Interviewer: The target is a DUF6817 domain-containing protein from Luteibacter anthropi, or possibly one domain of it: MTTIEAHAERETLLGRLFVLGAQAQAHGSRTLDAHLAGTYDILLRWGAAPSTCVAGMFHSVYGTNAFRHRCLSGDERGTLEGFIGTDAERLVYLFSVSDRPAALIQALSYDGDAPTLVHRVTGEAIAVTRDELHELLAIECANLLEQRATAGFLEKIVGLSDEQRIALVGRAAARDLVSHVRPEAP

The starting design is a 70-residue minibinder: METLAESVRRRTRAGRAELEAAGGGDRSPFIALLFRIFDSAPPEDRPEVVRVAREELSLLNALFAFSPPP

Where do they meet?

Designer: The target offers a greasy helical patch of Phe18, Val19, Leu20 and Phe83, bordered by charged Arg16 and a loop carrying Arg70, Leu72 and Glu76. The binder's second helix lays Ile31, Phe35 and Phe38 across this site, while its Arg27 and Asp39 form salt bridges with target Glu76 and Arg16. Its third helix covers target Phe18 and Val19. All structures and binding effects here are computed estimates, untested by experiment.

Interviewer: Each variant swaps binder residues in the best design so far and is compared with it. Do Phe35 to Val and Leu57 to Tyr make the binder stickier?

Designer: No, it is predicted to be less sticky. Val35 loses the ring's contacts with target Leu20 and Thr79. Tyr57, replacing a leucine that only grazes the target, hydrogen-bonds to the backbone of target Leu20 and Cys71, but that apparently cannot offset packing lost here and nearby.

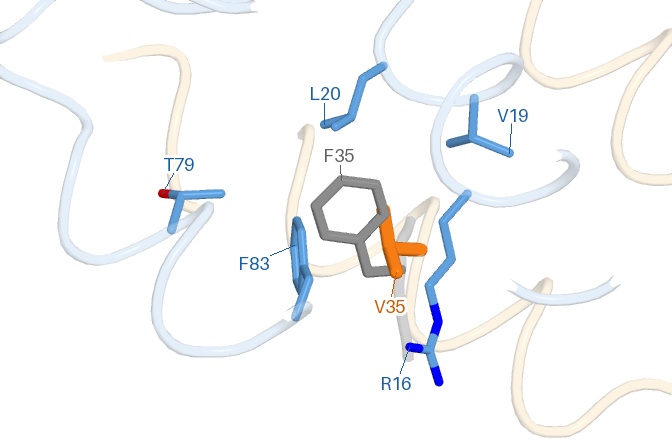
Phe35 to Val, with the old side chain gray, the new one orange, and target residues, including Leu20 and Thr79, blue. Dashes in these pictures mark polar contacts in a single prediction; only those that persist from model to model count as bonds in the text.

Interviewer: Is the Leu57 to Ile variant a weaker or stronger partner?

Designer: Weaker, the predictions suggest. Ile57 settles against target Val19, which leucine only brushes, while binder Leu34 loses its contact there. That trade does not clearly explain the decline.

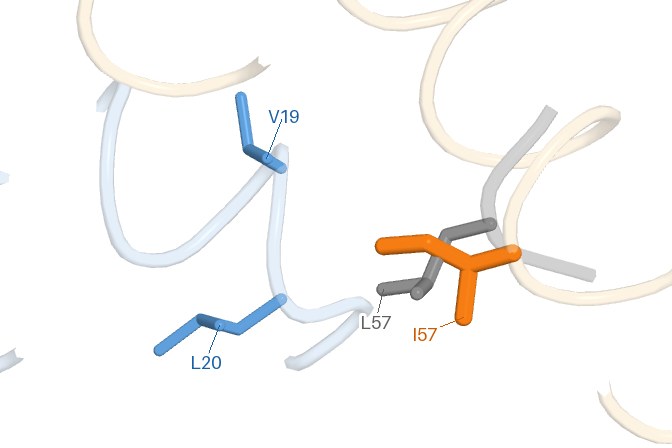
Leu57 to Ile beside target Val19 and Leu20.

Interviewer: Rate Ala32 to Glu with Pro70 to Tyr as positive, negative or null for affinity.

Designer: Negative, by prediction. Glu32 gains a hydrogen bond to target Thr79, and Tyr70, in the binder's tail, skims the target loop. However, binder Ile31 loses target Leu72, and binder Arg36 and Asp39 lose target Phe83, which may outweigh one new bond.

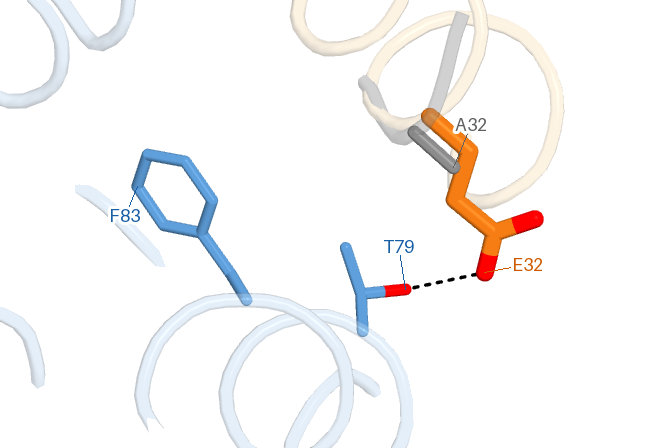
Ala32 to Glu near target Thr79 and Phe83.

Interviewer: Do Arg27 to Lys, Ile31 to Phe, Ala32 to Ile and Phe35 to Tyr add stickiness?

Designer: No, predicted binding is far weaker, with no reliable placement on the target. Three swaps enlarge side chains facing target Thr79, so crowding is plausible. Lysine may also fail to reproduce Arg27's hold on both target Glu76 and the Cys71 backbone.

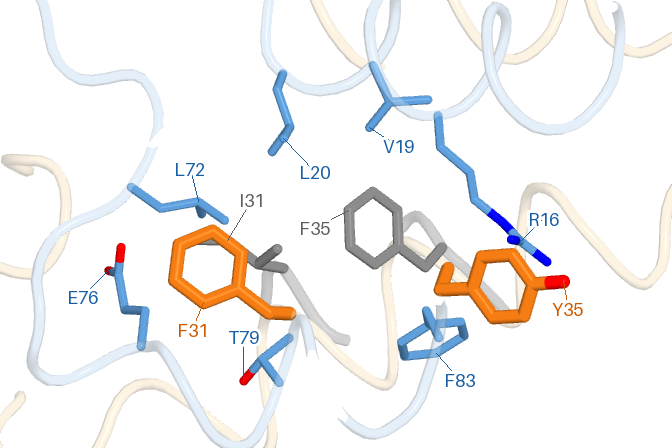
Phe35 to Tyr and Ile31 to Phe, overlaid on the earlier pose near target Leu72, Thr79 and Phe83.

Interviewer: Is the partner weaker or stronger with Phe35 to Gln and Phe38 to Met?

Designer: Much weaker in the model, which finds no convincing complex. Both rings covering target Arg16 and Val19 give way to flexible chains, and burying a polar glutamine beside target Leu20 and Phe83 is probably costly.

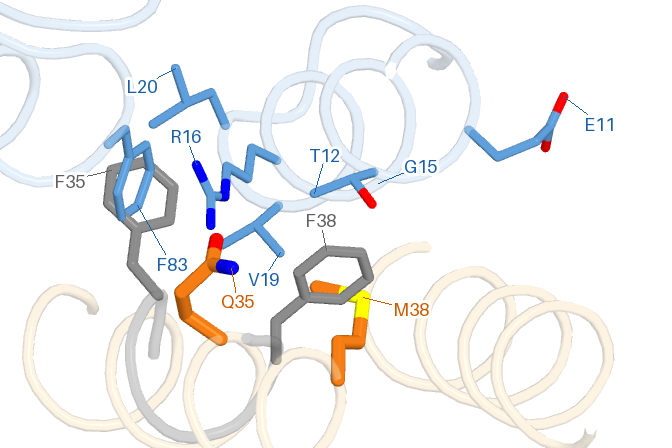
Phe35 to Gln and Phe38 to Met near target Arg16, Val19 and Phe83.

Interviewer: How do Phe38 to Arg and Pro69 to Phe rate?

Designer: Strongly negative for predicted affinity, and the docking becomes uncertain. Arg38 would put a positive charge beside target Arg16, which could repel it. The tail swap, near target Arg70, may contribute too.

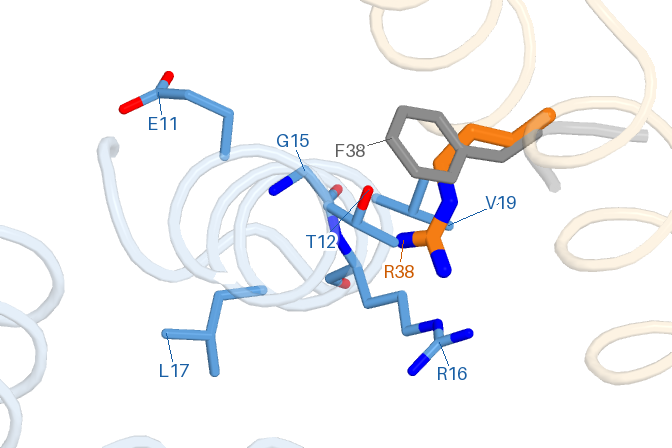
Phe38 to Arg, overlaid on the earlier pose near target Thr12, Arg16 and Val19.

Interviewer: Does Ile31 to Val alone make it stickier?

Designer: No, far less sticky by prediction, with no dependable binding position. Ile31 rests against target Leu72 and Thr79. Valine is just one carbon smaller, so this spot seems to need a close fit.

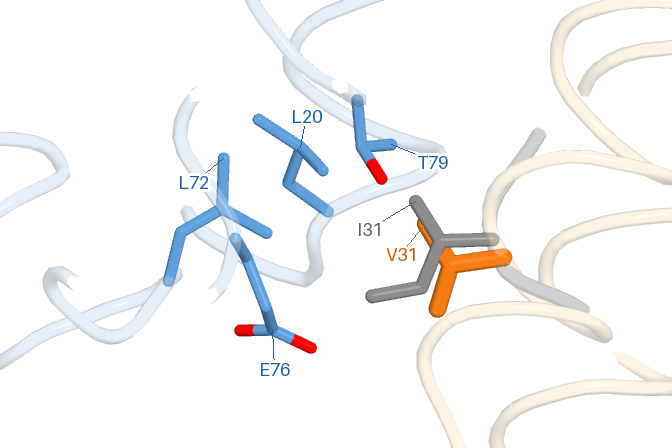
Ile31 to Val near target Leu72 and Thr79.

Interviewer: Is the Phe38 to His variant weaker or stronger?

Designer: Stronger, as modelled, and it becomes the best design so far. His38 keeps the contacts with target Thr12 and Gly15 but gives up Arg16 and Val19, while binder Ala32 gains target Phe83. The contacts alone don't explain the gain, though a smaller, more polar ring may suit this edge of the patch.

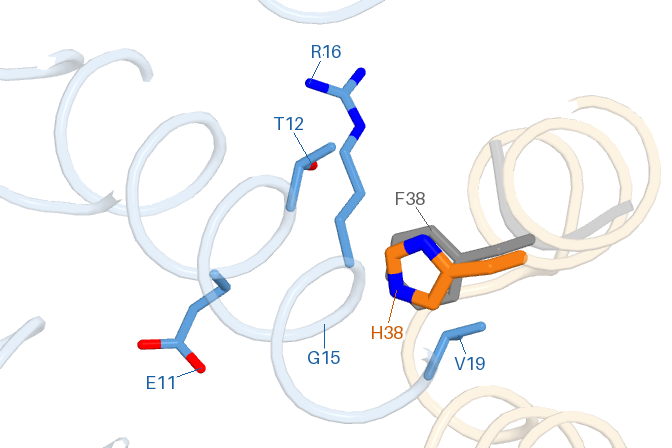
Phe38 to His beside target Thr12, Gly15, Arg16 and Val19.

Interviewer: Rate Arg54 to Val with Pro70 to Leu.

Designer: Very negative, the predictions say. Arg54's long chain lies against target Gly21, whereas valine only grazes target Phe18 and Gln23. Binder Ala53 and Leu57 also lose target Val19 and Leu20, suggesting a loosened third helix. Leu70 makes no lasting contact.

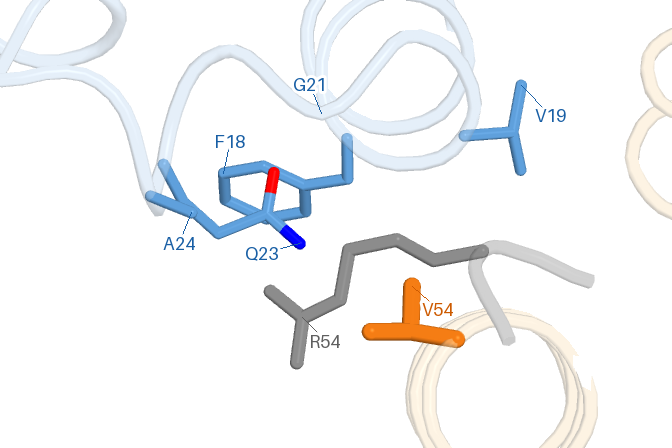
Arg54 to Val near target Phe18, Gly21 and Gln23.

Interviewer: Do Phe35 to Leu and Arg36 to Asn make it stickier?

Designer: Yes, it is predicted to be stickier, and both swaps carry forward. Leu35 keeps greasy contact with target Arg16, Val19 and Phe83, though not Leu20 in this model. Asn36 still touches target Phe83, and binder His38, Asp39 and Arg54 regain packing. The helices may seat better, but neither swap can be credited alone.

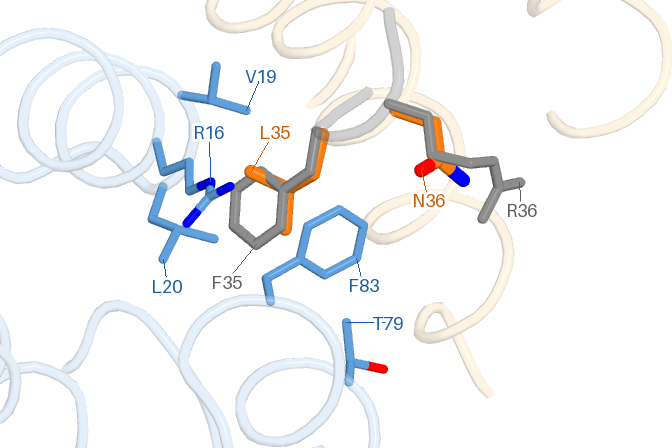
Phe35 to Leu and Arg36 to Asn near target Arg16, Val19 and Phe83.

Interviewer: Weaker or stronger with Ile31 to Tyr, Leu35 to Tyr, Asn36 to Ile and Arg54 to Glu?

Designer: Far weaker by prediction, without a credible docked arrangement. Two bulky, hydroxyl-tipped rings may overfill the space by target Leu72 and Phe83. Glu54 also reverses the charge of an arginine that here hydrogen-bonds to the target's Val19 backbone.

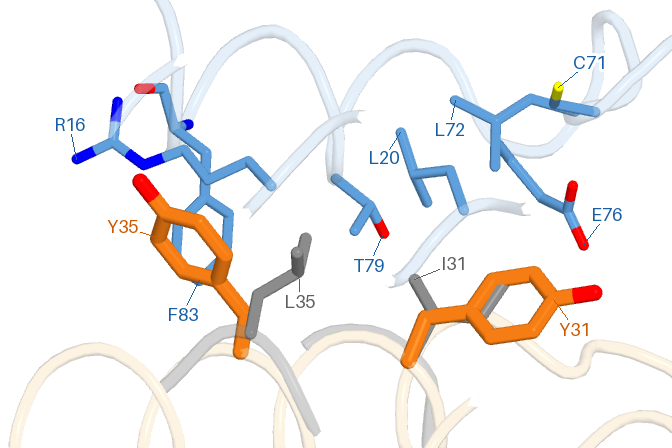
Leu35 to Tyr and Ile31 to Tyr, overlaid on the earlier pose near target Leu20, Leu72 and Phe83.

Interviewer: How do you rate Ile31 to Tyr with Asp39 to Glu?

Designer: Sharply negative for modelled affinity, and the placement is unreliable. Tyrosine may not fit isoleucine's spot against target Leu72 and Thr79. Glutamate keeps Asp39's charge, but its extra length could misalign the salt bridge with target Arg16.

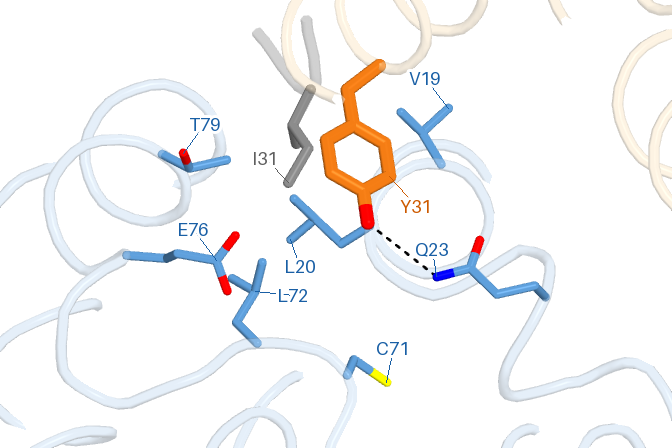
Ile31 to Tyr near target Leu72, Glu76 and Thr79.

Interviewer: Is it stickier with Val50 to His, Arg54 to Leu, Pro68 to Asn and Pro70 to Ile?

Designer: No, it is expected to be much less sticky, and no clear binding mode emerges. His50 puts a polar ring where valine meets target Phe18, and leucine cannot make Arg54's side-chain hydrogen bond. Replacing Pro68 may also loosen the tail from target Arg70.

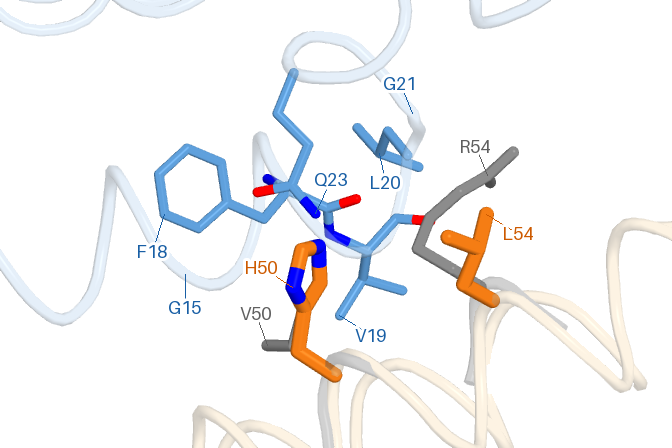
Arg54 to Leu and Val50 to His, overlaid on the earlier pose near target Phe18 and Val19.

Interviewer: Do Ala32 to Gly and Val50 to Phe give a weaker or stronger partner?

Designer: A much weaker one in the predictions, with no trustworthy complex. Phenylalanine may be too large for valine's place against target Phe18, and glycine could destabilize the binder's second helix.

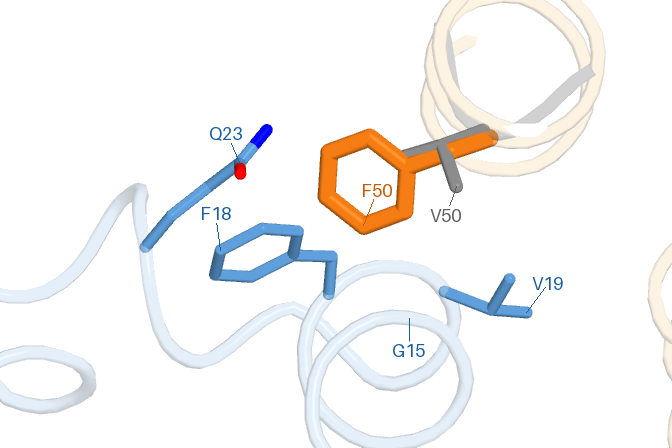
Val50 to Phe, overlaid on the earlier pose near target Phe18 and Val19.

Interviewer: Rate the binder's Thr12 to Ala, Ala65 to Gly, Pro69 to Glu and Pro70 to Gln.

Designer: Positive for predicted affinity, so all four join the best design so far. Ala12 and Gly65 make no stable target contact, and Glu69 and Gln70 only skim the target loop. Pro69's backbone hydrogen bond to target Arg70 goes, but binder Pro68 forms one, and binder Phe66 packs against that arginine. A more flexible tail may settle better there.

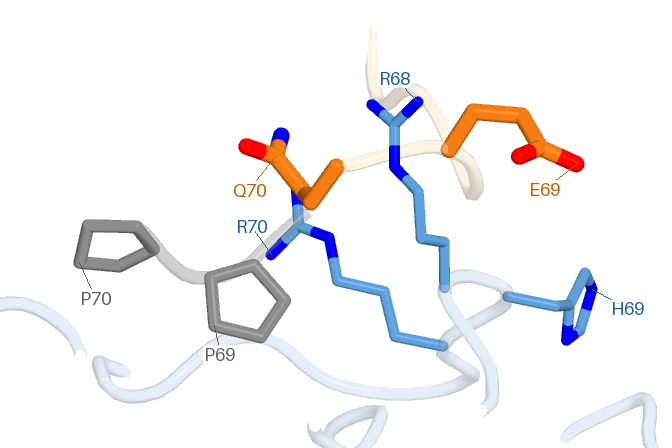
Pro69 to Glu and Pro70 to Gln, with the old binder overlaid on the new pose near target Arg68, His69 and Arg70.

Interviewer: Do Asp39 to Glu, Ala53 to Gln, Arg54 to Phe and Gln70 to Glu increase stickiness?

Designer: No, predicted stickiness falls steeply, and the binder's position is uncertain. Gln53 and Phe54 may crowd target Val19 and Phe18, where a small alanine and a flexible arginine sit. Glu39 could also disturb the bridge to target Arg16.

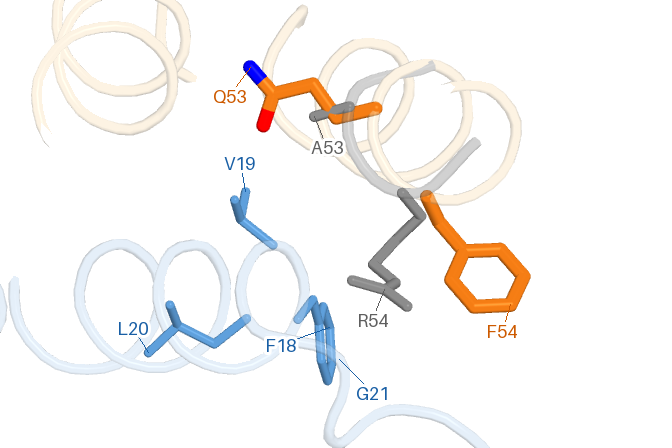
Arg54 to Phe and Ala53 to Gln, overlaid on the earlier pose near target Phe18 and Val19.

Interviewer: Weaker or stronger with Leu35 to Trp, Asp39 to Ser, Phe66 to Tyr and Glu69 to Arg?

Designer: Much weaker, as computed. Trp35 reaches further, to target Leu80, and Arg69 lies against target Arg70, pairing like charges. Ser39 reduces the salt bridge with target Arg16 to a hydrogen bond. Tyr66 loses target Arg70 and Leu72, and binder Ile31 slips off Leu72 too. These losses probably outweigh tryptophan's reach.

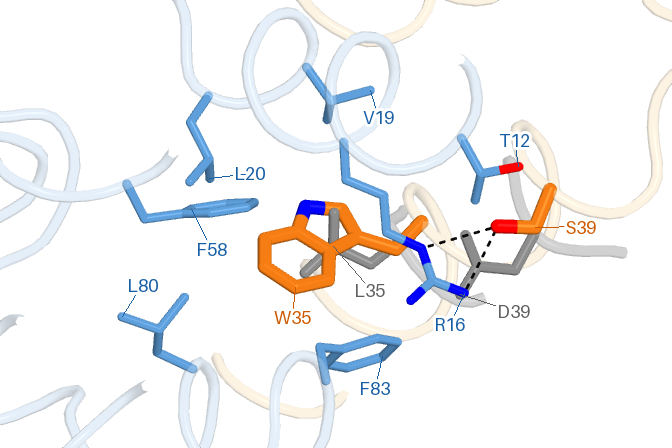
Leu35 to Trp and Asp39 to Ser near target Arg16, Leu80 and Phe83.

Interviewer: Rate Arg27 to Phe, Leu34 to Phe, Leu35 to Tyr and Leu57 to Glu.

Designer: Heavily negative by prediction, with no convincing fit. Phe27 can form neither the salt bridge to target Glu76 nor the hydrogen bond to its Cys71 backbone. Glu57 brings charge against greasy target Leu20, and two new rings may crowd target Val19.

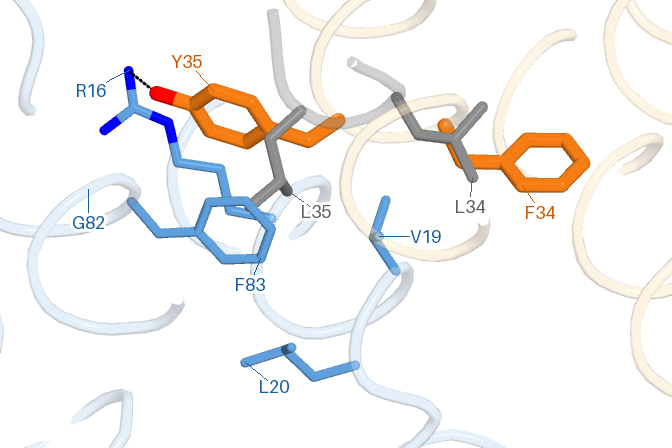
Leu35 to Tyr and Leu34 to Phe near target Val19, Leu20 and Phe83.

Interviewer: Which design is best overall?

Designer: The one with Ala12, Leu35, Asn36, His38, Gly65, Glu69 and Gln70. It has a confidently modelled interface and is predicted to bind far better than the start: METLAESVRRRARAGRAELEAAGGGDRSPFIALLLNIHDSAPPEDRPEVVRVAREELSLLNALFGFSPEQ

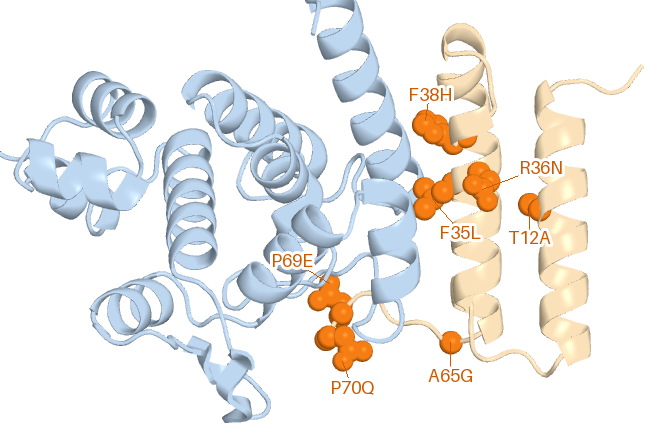
The final complex, with the target pale blue, the binder pale orange and changed side chains as orange spheres.

Interviewer: What does this target want from a binder?

Designer: The predictions favor a snug aliphatic center, with binder Ile31 against target Leu72 and Thr79, and Leu35 against target Val19, Leu20 and Phe83. At the edge, His38 is preferred to phenylalanine. Around these, they favor Arg27 and Asp39 for salt bridges to target Glu76 and Arg16, compact Val50 and Ala53 with long Arg54 over target Phe18 and Val19, and Leu57 on target Leu20. The tail does best with Phe66 and its own backbone holding target Arg70.

They argue against shrinking Ile31 and against isoleucine at 57. Bulky rings at 31 or 50, tyrosine, tryptophan or glutamine at 35, arginine at 38, and replacing Arg27, Asp39 or Arg54 also look unfavorable, though those swaps always come with others, so the blame is less certain.